Student: The target is 5-methylcytosine-specific restriction enzyme A, with this sequence: MPTNEKPKRNPKWNRDEIILALDLYFRIRPGQIHSSNPEVIALSILINKLPSFEDKPDQERYRNANGVSLKLSNFLAIDDSQEQKGMQSFSRLDQEIFNEFKDKKEILRNIVRKIKAALNDPEINLELQH
The starting binder is a nanobody, numbered straight along its chain: QVQLVESGGGLVQAGGSLRLSCAASERTSSIIAMGWFRQAPGKEREFVAAINWGGGITDYADSVKGRFTISRDNNKNTISLQMNSLKPEDTAVYYCAAFAEQGGGDGFDISVHWGQGTQVTVSS

Computed backbone of the complex, before any changes:
């Protein structure tokens, strides 16, 4: 049964999700940016543990490995230090966060540790939901 | 720590079927997803299918959608991959993988653990 319904759109990536993806981007080579990379799959699982208050109309594709890989490719497009071609459909927030951390990778890693610590602690995890 | 044992590989003619199984050791804990990867000679290891431990949500590579089905045993320590309509391109070593939560002082993370692999050969 063909339908003329509007495409399902999941919510835009928020800051914590982008930070987690950017940390992975700096730890892998551009050739490792693909949905079959176990690090990409592990990040998909991690991001899906973050609290979310928005509707997920396409749960099948919500931050799956393909979606994570595309976000990493957006960073590749932003990153002037790389010769490989990335996905030009990146957001303003992607650009802002990349610029914030490209020369502050130790600070980035510390923020990632805090996000991960909050997922371990039910009391902190409840605060993240606010 | 997590120990995975694959079984069910073998030789099959194109169009045939095989069923792979992967058993996690009795020492497993914190597994939140399991899945299958494969590696053909001279190629990189690629994702095939995965299943979430809690909700049973599945994910598949586009190349196998509609032909392969991943499932979890109700005993919670075994997954299976039913492979139908096999093609010569499916020839590979199939590896079981487990995605496990790592916690403690360094915060939450996901680790990946691998089985030793089982050969699947699809002859034309």
């Amino acid at each position: 049964m063909p339908t003329n319904e509007k495409p399902k759109r999941n919510p835009k990536w928020n800051r914590d999700e982008i930070i987690l993806a950017l940390d992975l981007y700096f730890r892998i080579r551009p050739g490792q940016i693909h949905s079959s990379n176990p690090e990409v799959i592990a990040l998909s699982i991690l991001i899906n543990k973050l609290p979310s208050f928005e509707d997920k109309p396409d749960q099948e594709r919500y931050r799956n490995a393909n979606g994570v890989s595309l976000k990493l490719s957006n960073f590749l497009a932003i990153d002037d230090s790389q010769e490989q071609k990335g996905m030009q459909s990146f957001s303003r927030l992607d650009q802002e966060i990349f610029n914030e951390f490209k020369d502050k990778k130790e600070i980035l890693r510390n923020i990632v540790r805090k996000i991960k610590a909050a997922l371990n602690d039910p009391e902190i995890n409840l605060e993240l939901q606010h | 720590q997590v120990q995975l044992v694959e079984s069910g590989g073998g030789l099959v003619q194109a169009g045939g079927s095989l069923r792979l199984s992967c058993a996690a050791s009795e020492r497993t804990s914190s597994i939140i997803a399991m899945g299958w990867f494969r590696q053909a000679p001279g190629k990189e290891r690629e994702f095939v299918a995965a299943i979430n431990w809690g909700g049973g949500i599945t994910d598949y590579a586009d190349s196998v959608k509609g032909r392969f089905t991943i499932s979890r045993d109700n005993n919670k320590n075994t997954i299976s991959l039913q492979m139908n309509s096999l093609k010569p391109e499916d020839t590979a070593v199939y590896y079981c993988a487990a995605f496990a939560e790592q916690g403690g002082g360094d915060g939450f993370d996901i680790s990946v653990h691998w089985g030793q692999g089982t050969q699947v050969t699809v002859s034309s």
The structures are modelled, and the changes in binding are computed predictions, not measurements. The first variant makes two edits in the long CDR3 loop: F to E at position 108 and I to W at position 110. How does it do?

Tutor: Computed binding goes down, so the starting design stays the best design so far. Neither it nor the variant has a binding pose the model is sure of, so no contact can explain the drop. The edits swap a greasy ring for a negative charge and a mid-sized greasy chain for a bulky one, but which matters is unknown.

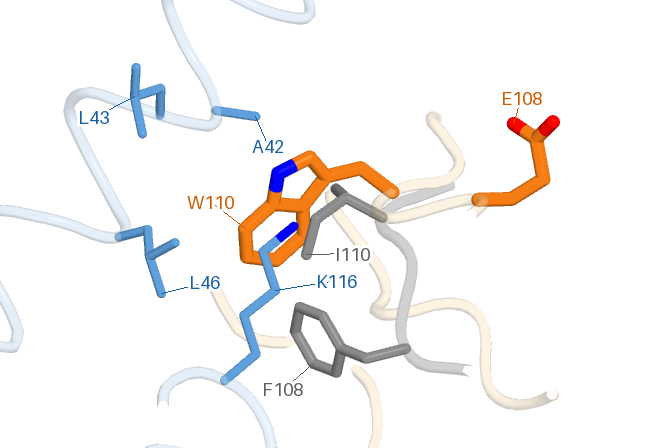
Close-up of F to E at 108 and I to W at 110, with the old side chains gray, the new ones orange, and target residues A42, L43, L46 and K116 blue. Only one of the repeated predictions is pictured each time, with dashes for its possible hydrogen bonds; some don't hold up in repeat predictions, and the text doesn't count them.

Student: Next, from the same start, F to L at position 99 and D to A at position 109, both in CDR3?

Tutor: This variant underperforms in silico and is dropped. One edit trades an aromatic ring for a smaller greasy chain; the other removes a negative charge. The pose is still uncertain, so the contacts don't say which one hurts.

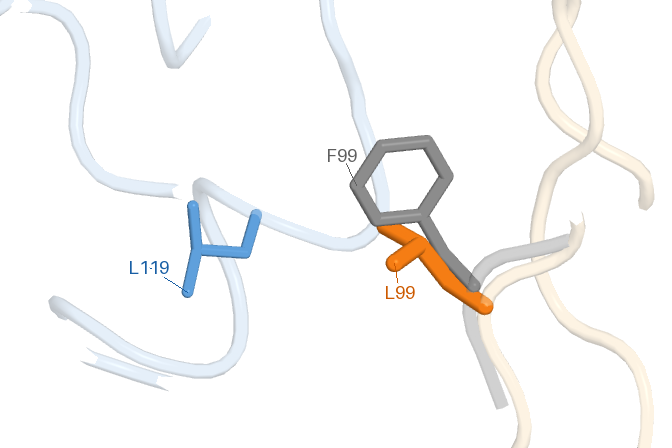
Close-up of F to L at 99, with target residue L119.

Student: And F to L at position 99 by itself?

Tutor: Predicted affinity falls here too, and F99 stays. With no other edit involved, the loss belongs to this one. Losing the aromatic ring may be the reason, though without a trustworthy pose that is only a guess.

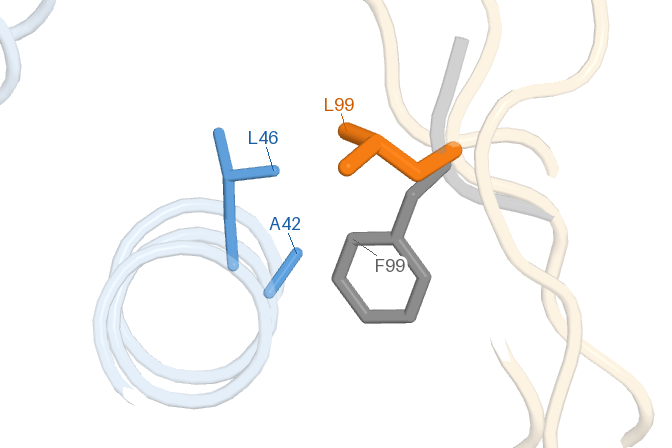
Close-up of F to L at 99 alone, with target residues A42 and L46.

Student: Now F to L at position 108, together with S to K at position 111?

Tutor: The predicted effect is positive, and both edits are carried forward. The model also settles on a confident pose. In it, the binder's L108 nestles against the target's L46, K49 and L119, while its backbone hydrogen-bonds with the backbone of K116. K111 has no lasting contact with the target. L108 therefore looks like the likelier contributor, but the two edits were never separated.

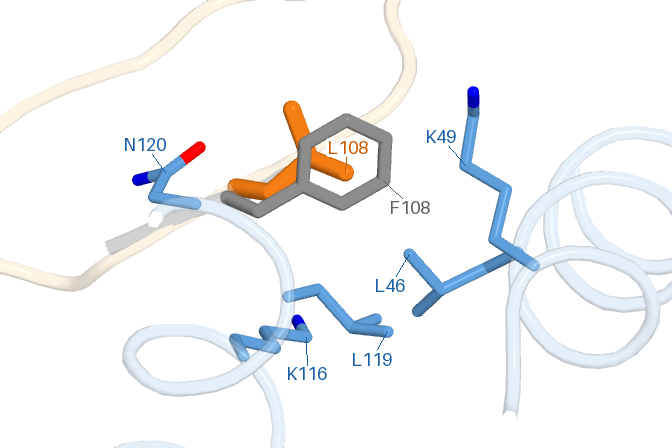
Close-up of F to L at 108, with target residues L46, K49, K116, L119 and N120.

Student: From that new best design so far, what about L to Y at position 108 and I to G at position 110?

Tutor: Computed binding drops steeply, and the variant is rejected. Before the edits, I110 sat against the target's A42, I45 and L46, next to L108's own greasy contacts. Afterwards the confident pose is gone. Glycine has no side chain to fill that greasy patch, which probably contributes, but Y108 changed at the same time.

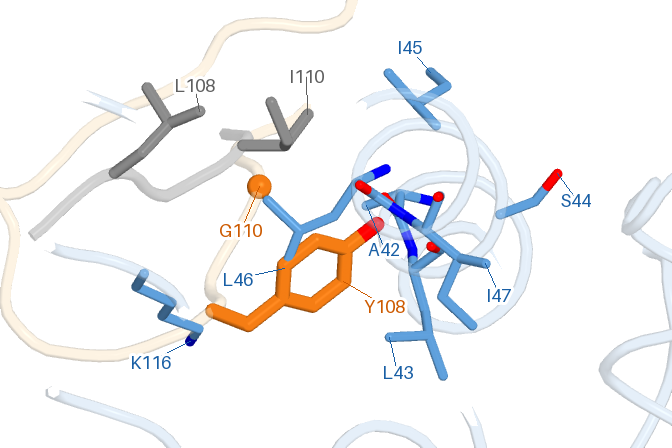
Close-up of L to Y at 108 and I to G at 110, with target residues A42, L43, S44, I45, L46, I47 and K116.

Student: Three CDR3 edits this time: D to H at position 106, G to A at position 107 and I to F at position 110?

Tutor: Predicted affinity is much lower, so none is kept. D106 and G107 had only slight contacts, D106 with R113 and K116, G107 with K116, A117 and N120. I110 had the firmer hold, on A42, I45 and L46. The variant has no reliable pose. Phenylalanine may be too large for isoleucine's place, but the other edits could share the blame.

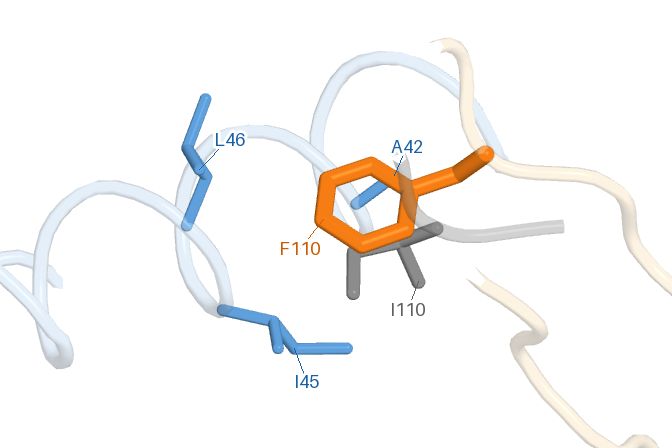
Close-up of I to F at 110, with target residues A42, I45 and L46.

Student: How about F to Y at position 99 with I to K at position 110?

Tutor: It badly underperforms in silico, and the best design so far stands. F99 had been resting on the target's I41, A42 and I45, right beside I110's patch. Both edits bring polarity to greasy ground, and lysine brings a full charge. That mismatch is a plausible cause, though the confident pose is lost and the edits aren't separated.

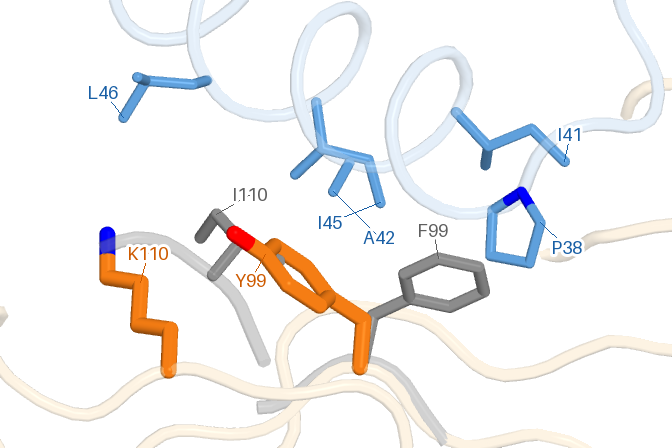
Close-up of F to Y at 99 and I to K at 110, with target residues P38, I41, A42, I45 and L46.

Student: And F to V at position 99 with I to Y at position 110?

Tutor: Another large fall in predicted affinity, and another variant set aside. Valine is much smaller than the ring that covered I41, A42 and I45, while tyrosine is bulkier and more polar than the isoleucine it replaces. Poor fit at either place could explain the fall, but the model gives no dependable new contacts to check.

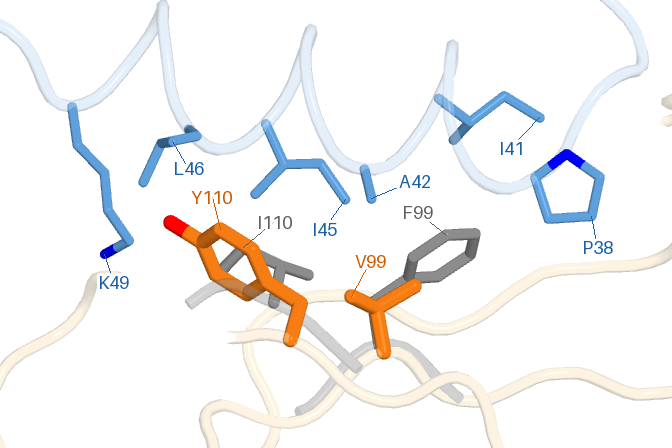
Close-up of F to V at 99 and I to Y at 110, with target residues P38, I41, A42, I45, L46 and K49.

Student: Does F to L at position 99, alone, fare differently now that L108 and K111 are in place?

Tutor: No, computed binding goes down again, and F99 remains. Leucine is greasy too, yet the confident pose disappears. This suggests that the patch of I41, A42 and I45 favors the broad, flat ring over just any greasy chain.

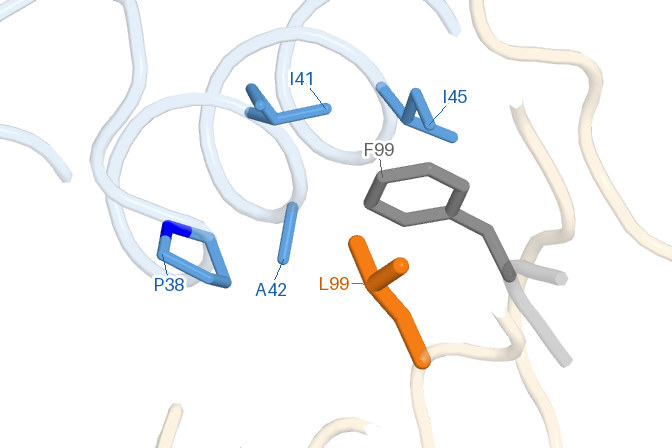
Close-up of F to L at 99 in the updated design, with target residues P38, I41, A42 and I45.

Student: Next, D to P at position 59 in CDR2, with D to S at position 106 and I to L at position 110 in CDR3?

Tutor: The predicted effect is negative, so all three are discarded. D59 had only a light touch on the target's N64 and A65, and D106 a similar one on R113 and K116. I110 was the well-packed residue, and leucine is just as greasy but differently shaped. With the confident pose gone, the loss can't be assigned to one edit.

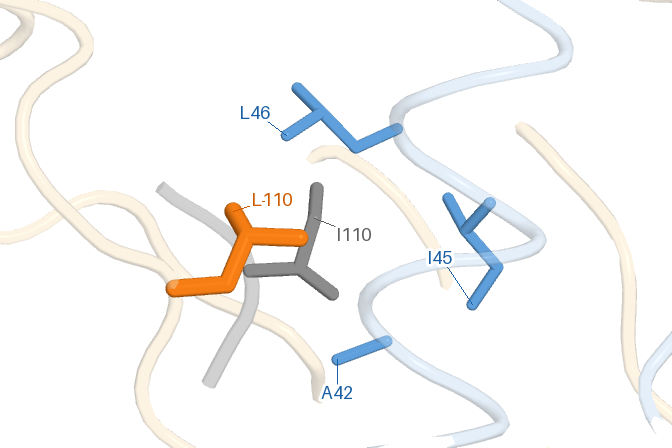
Close-up of I to L at 110, with target residues A42, I45 and L46.

Student: F to K at position 99 and E to W at position 101, both in CDR3?

Tutor: Predicted affinity falls sharply, and neither edit is kept. E101 had paired its negative charge with the target's positive K49, a salt bridge that tryptophan can't make. K99 puts a charge where a ring had met I41, A42 and I45. Either change could plausibly hurt, and the pose is no longer certain.

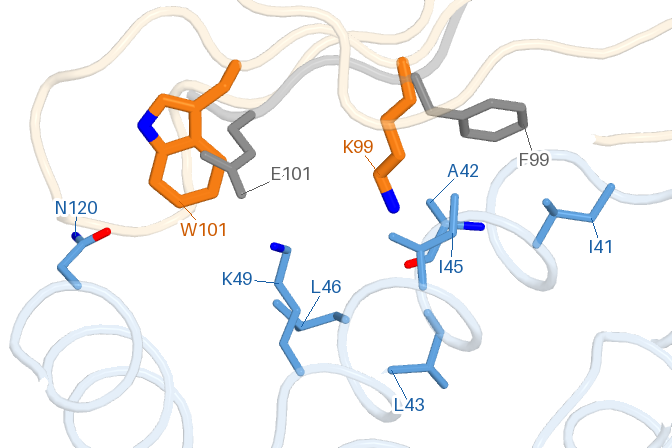
Close-up of F to K at 99 and E to W at 101, with target residues I41, A42, L43, I45, L46, K49 and N120.

Student: Now a single edit in CDR1: I to E at position 32?

Tutor: Computed binding goes up by a large margin, and E32 joins the best design so far. I32 had rested on the target's I45. E32 keeps that contact and adds a salt bridge with K49. The new charge pairing is the likely reason, since the edit stands alone. Nearby, F99 gains P38, while L108 loses L46 and F47 loses a backbone hydrogen bond to S36.

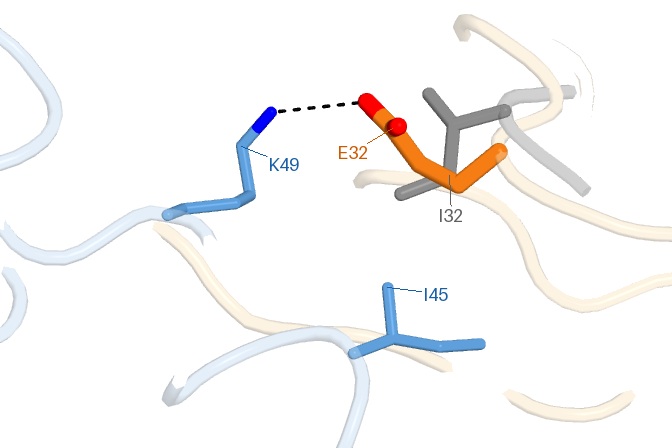
Close-up of I to E at 32, with target residues I45 and K49.

Student: What if that E becomes W at position 32, along with L to I at position 108?

Tutor: Predicted affinity is far lower, and both are turned down. W32 packs against L46, K49 and L119 but gives up the salt bridge with K49. I108 keeps a backbone hydrogen bond to K116, yet swaps its contacts with K49 and L119 for one with K116. The lost charge pairing probably matters, though the edits came together.

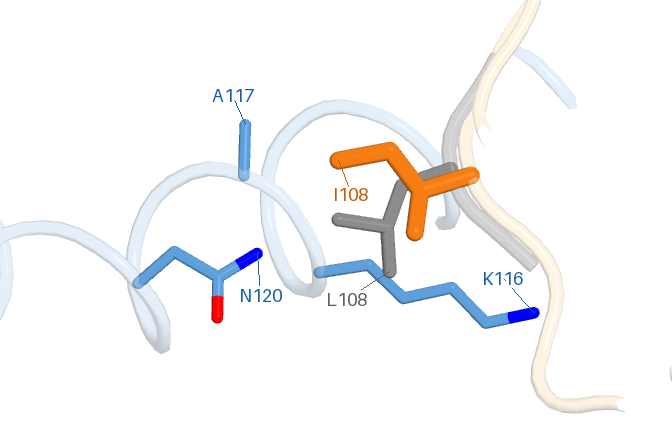
Close-up of L to I at 108, with target residues K116, A117 and N120.

Student: Three more in CDR3: E to D at position 101, G to V at position 107 and V to L at position 112?

Tutor: This one underperforms heavily in silico and goes no further. The whole pose shifts. D101 pairs with K116 instead of K49, V107 lands on A42, L43 and L46, and L112 packs on P38. Meanwhile D109 loses its salt bridge with K116, and I110 its hold on L46. Those losses may outweigh the gains, but the contacts don't reveal which edit moved the pose.

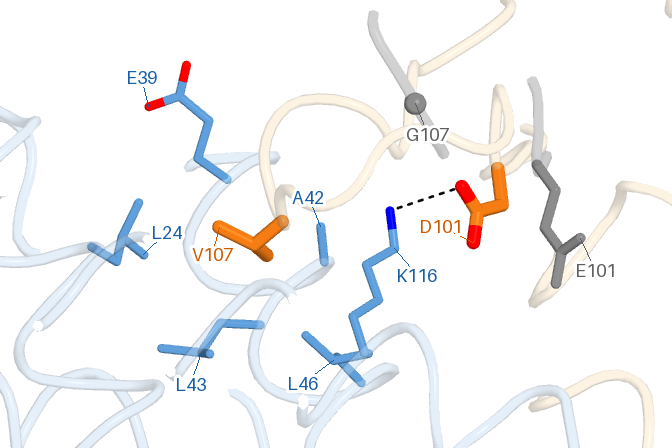
Close-up of E to D at 101 and G to V at 107, with target residues L24, E39, A42, L43, L46 and K116.

Student: W to L at position 53 and G to K at position 54 in CDR2, plus G to Y at position 103 in CDR3?

Tutor: The variant outperforms in silico, and all three edits are carried forward. L53, like W53, has no lasting contact. K54 sits near the target's K49, a like charge that should not help by itself. Y103 turns a faint touch on N120 into real packing, and L108 regains L46. Y103 is the most visible gain, but no variant isolates it.

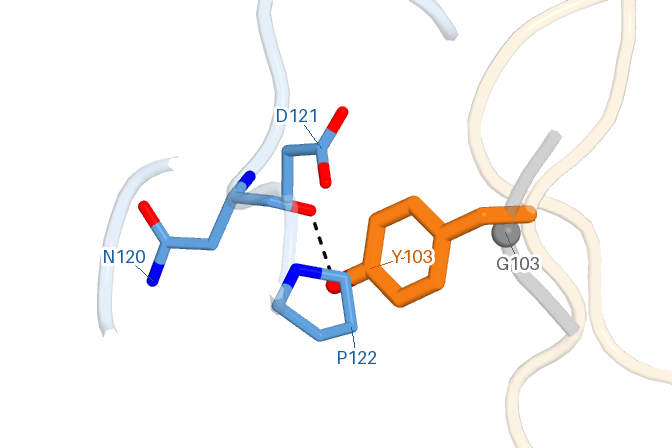
Close-up of G to Y at 103, with target residues N120, D121 and P122.

Student: From there, E to D at position 101, D to G at position 106 and V to I at position 112?

Tutor: Computed binding is essentially unchanged, so the best design so far is kept. D101 holds the salt bridge with K49. G106 loses the one D106 made with R113, while I112 packs on P38 and A42, where V112 had only brushed P38. Perhaps gain and loss cancel.

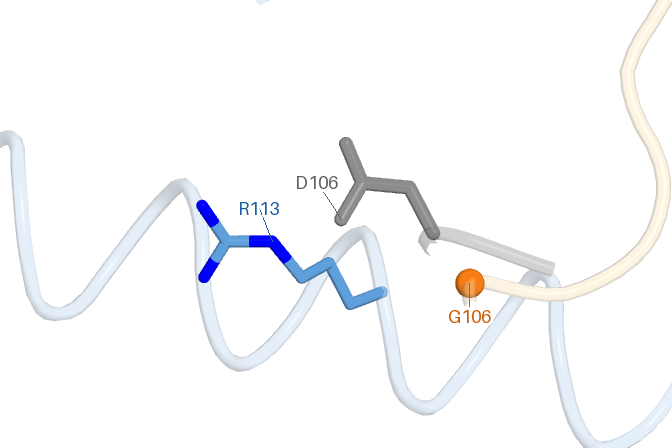
Close-up of D to G at 106, with target residue R113.

Student: And G to V at position 107 with V to I at position 112?

Tutor: Again, predicted affinity hardly moves, and nothing is carried forward. V107 packs on R113, K116 and A117, and I112 on P38, E39 and A42. Against that, D106 loses its packing on R113, and L108 trades L46 for N120. More contact does not guarantee a better prediction.

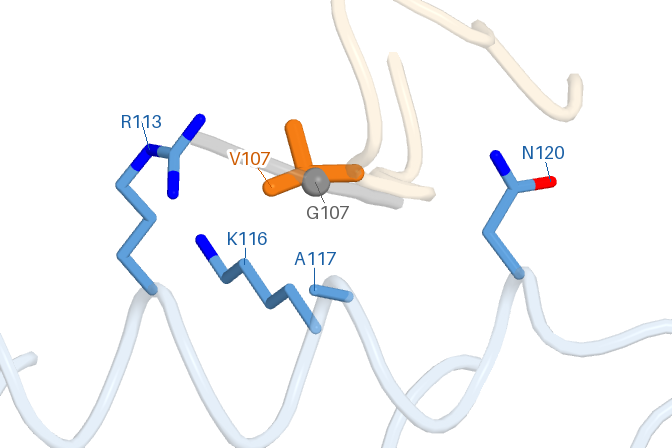
Close-up of G to V at 107, with target residues R113, K116, A117 and N120.

Student: Finally, E to Q at position 32, G to N at position 107 and D to E at position 109?

Tutor: Predicted affinity falls, and the edits are rejected. Q32 still touches I45 but, being uncharged, loses the salt bridge with K49. N107 packs on K116, and E109 keeps D109's salt bridge with K116. The missing charge at 32 is the likeliest cause, though the edits weren't separated.

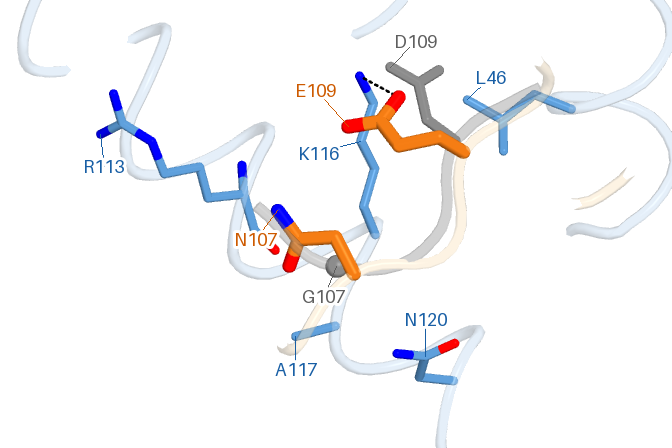
Close-up of G to N at 107 and D to E at 109, with target residues L46, R113, K116, A117 and N120.

Student: Which design ends up on top?

Tutor: The one carrying L108, K111, E32, L53, K54 and Y103, predicted to bind far better than the start: QVQLVESGGGLVQAGGSLRLSCAASERTSSIEAMGWFRQAPGKEREFVAAINLKGGITDYADSVKGRFTISRDNNKNTISLQMNSLKPEDTAVYYCAAFAEQYGGDGLDIKVHWGQGTQVTVSS

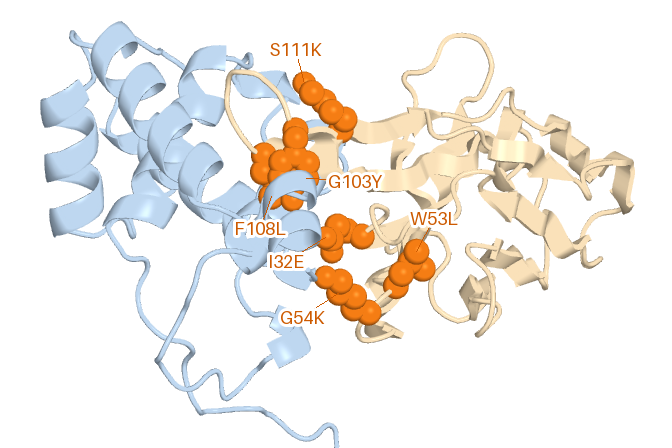
The whole complex, with the target pale blue, the binder pale orange, and the side chains that differ from the start as orange spheres.

Student: So what does this target want from a binder?

Tutor: The predictions favor a greasy center ringed by negative charge. F99 covers P38, I41, A42 and I45, and should stay aromatic without added polarity: leucine alone lowers the prediction, and Y, V and K fail in company. I110 fills A42, I45 and L46; every replacement tried there loses, though always alongside other edits. L108 suits L46, K49 and L119, with the same caution.

Around that center, the target's lysines and arginine call for acids. E32 is the best-supported choice, pairing with K49. E101 also pairs with K49, and aspartate seems tolerable there. D109 pairs with K116, and D106 with R113, though D106 may be dispensable. Y103 against N120 looks useful but unproven. Avoid putting a positive charge or a glycine in the greasy center, or giving up the acid at 32.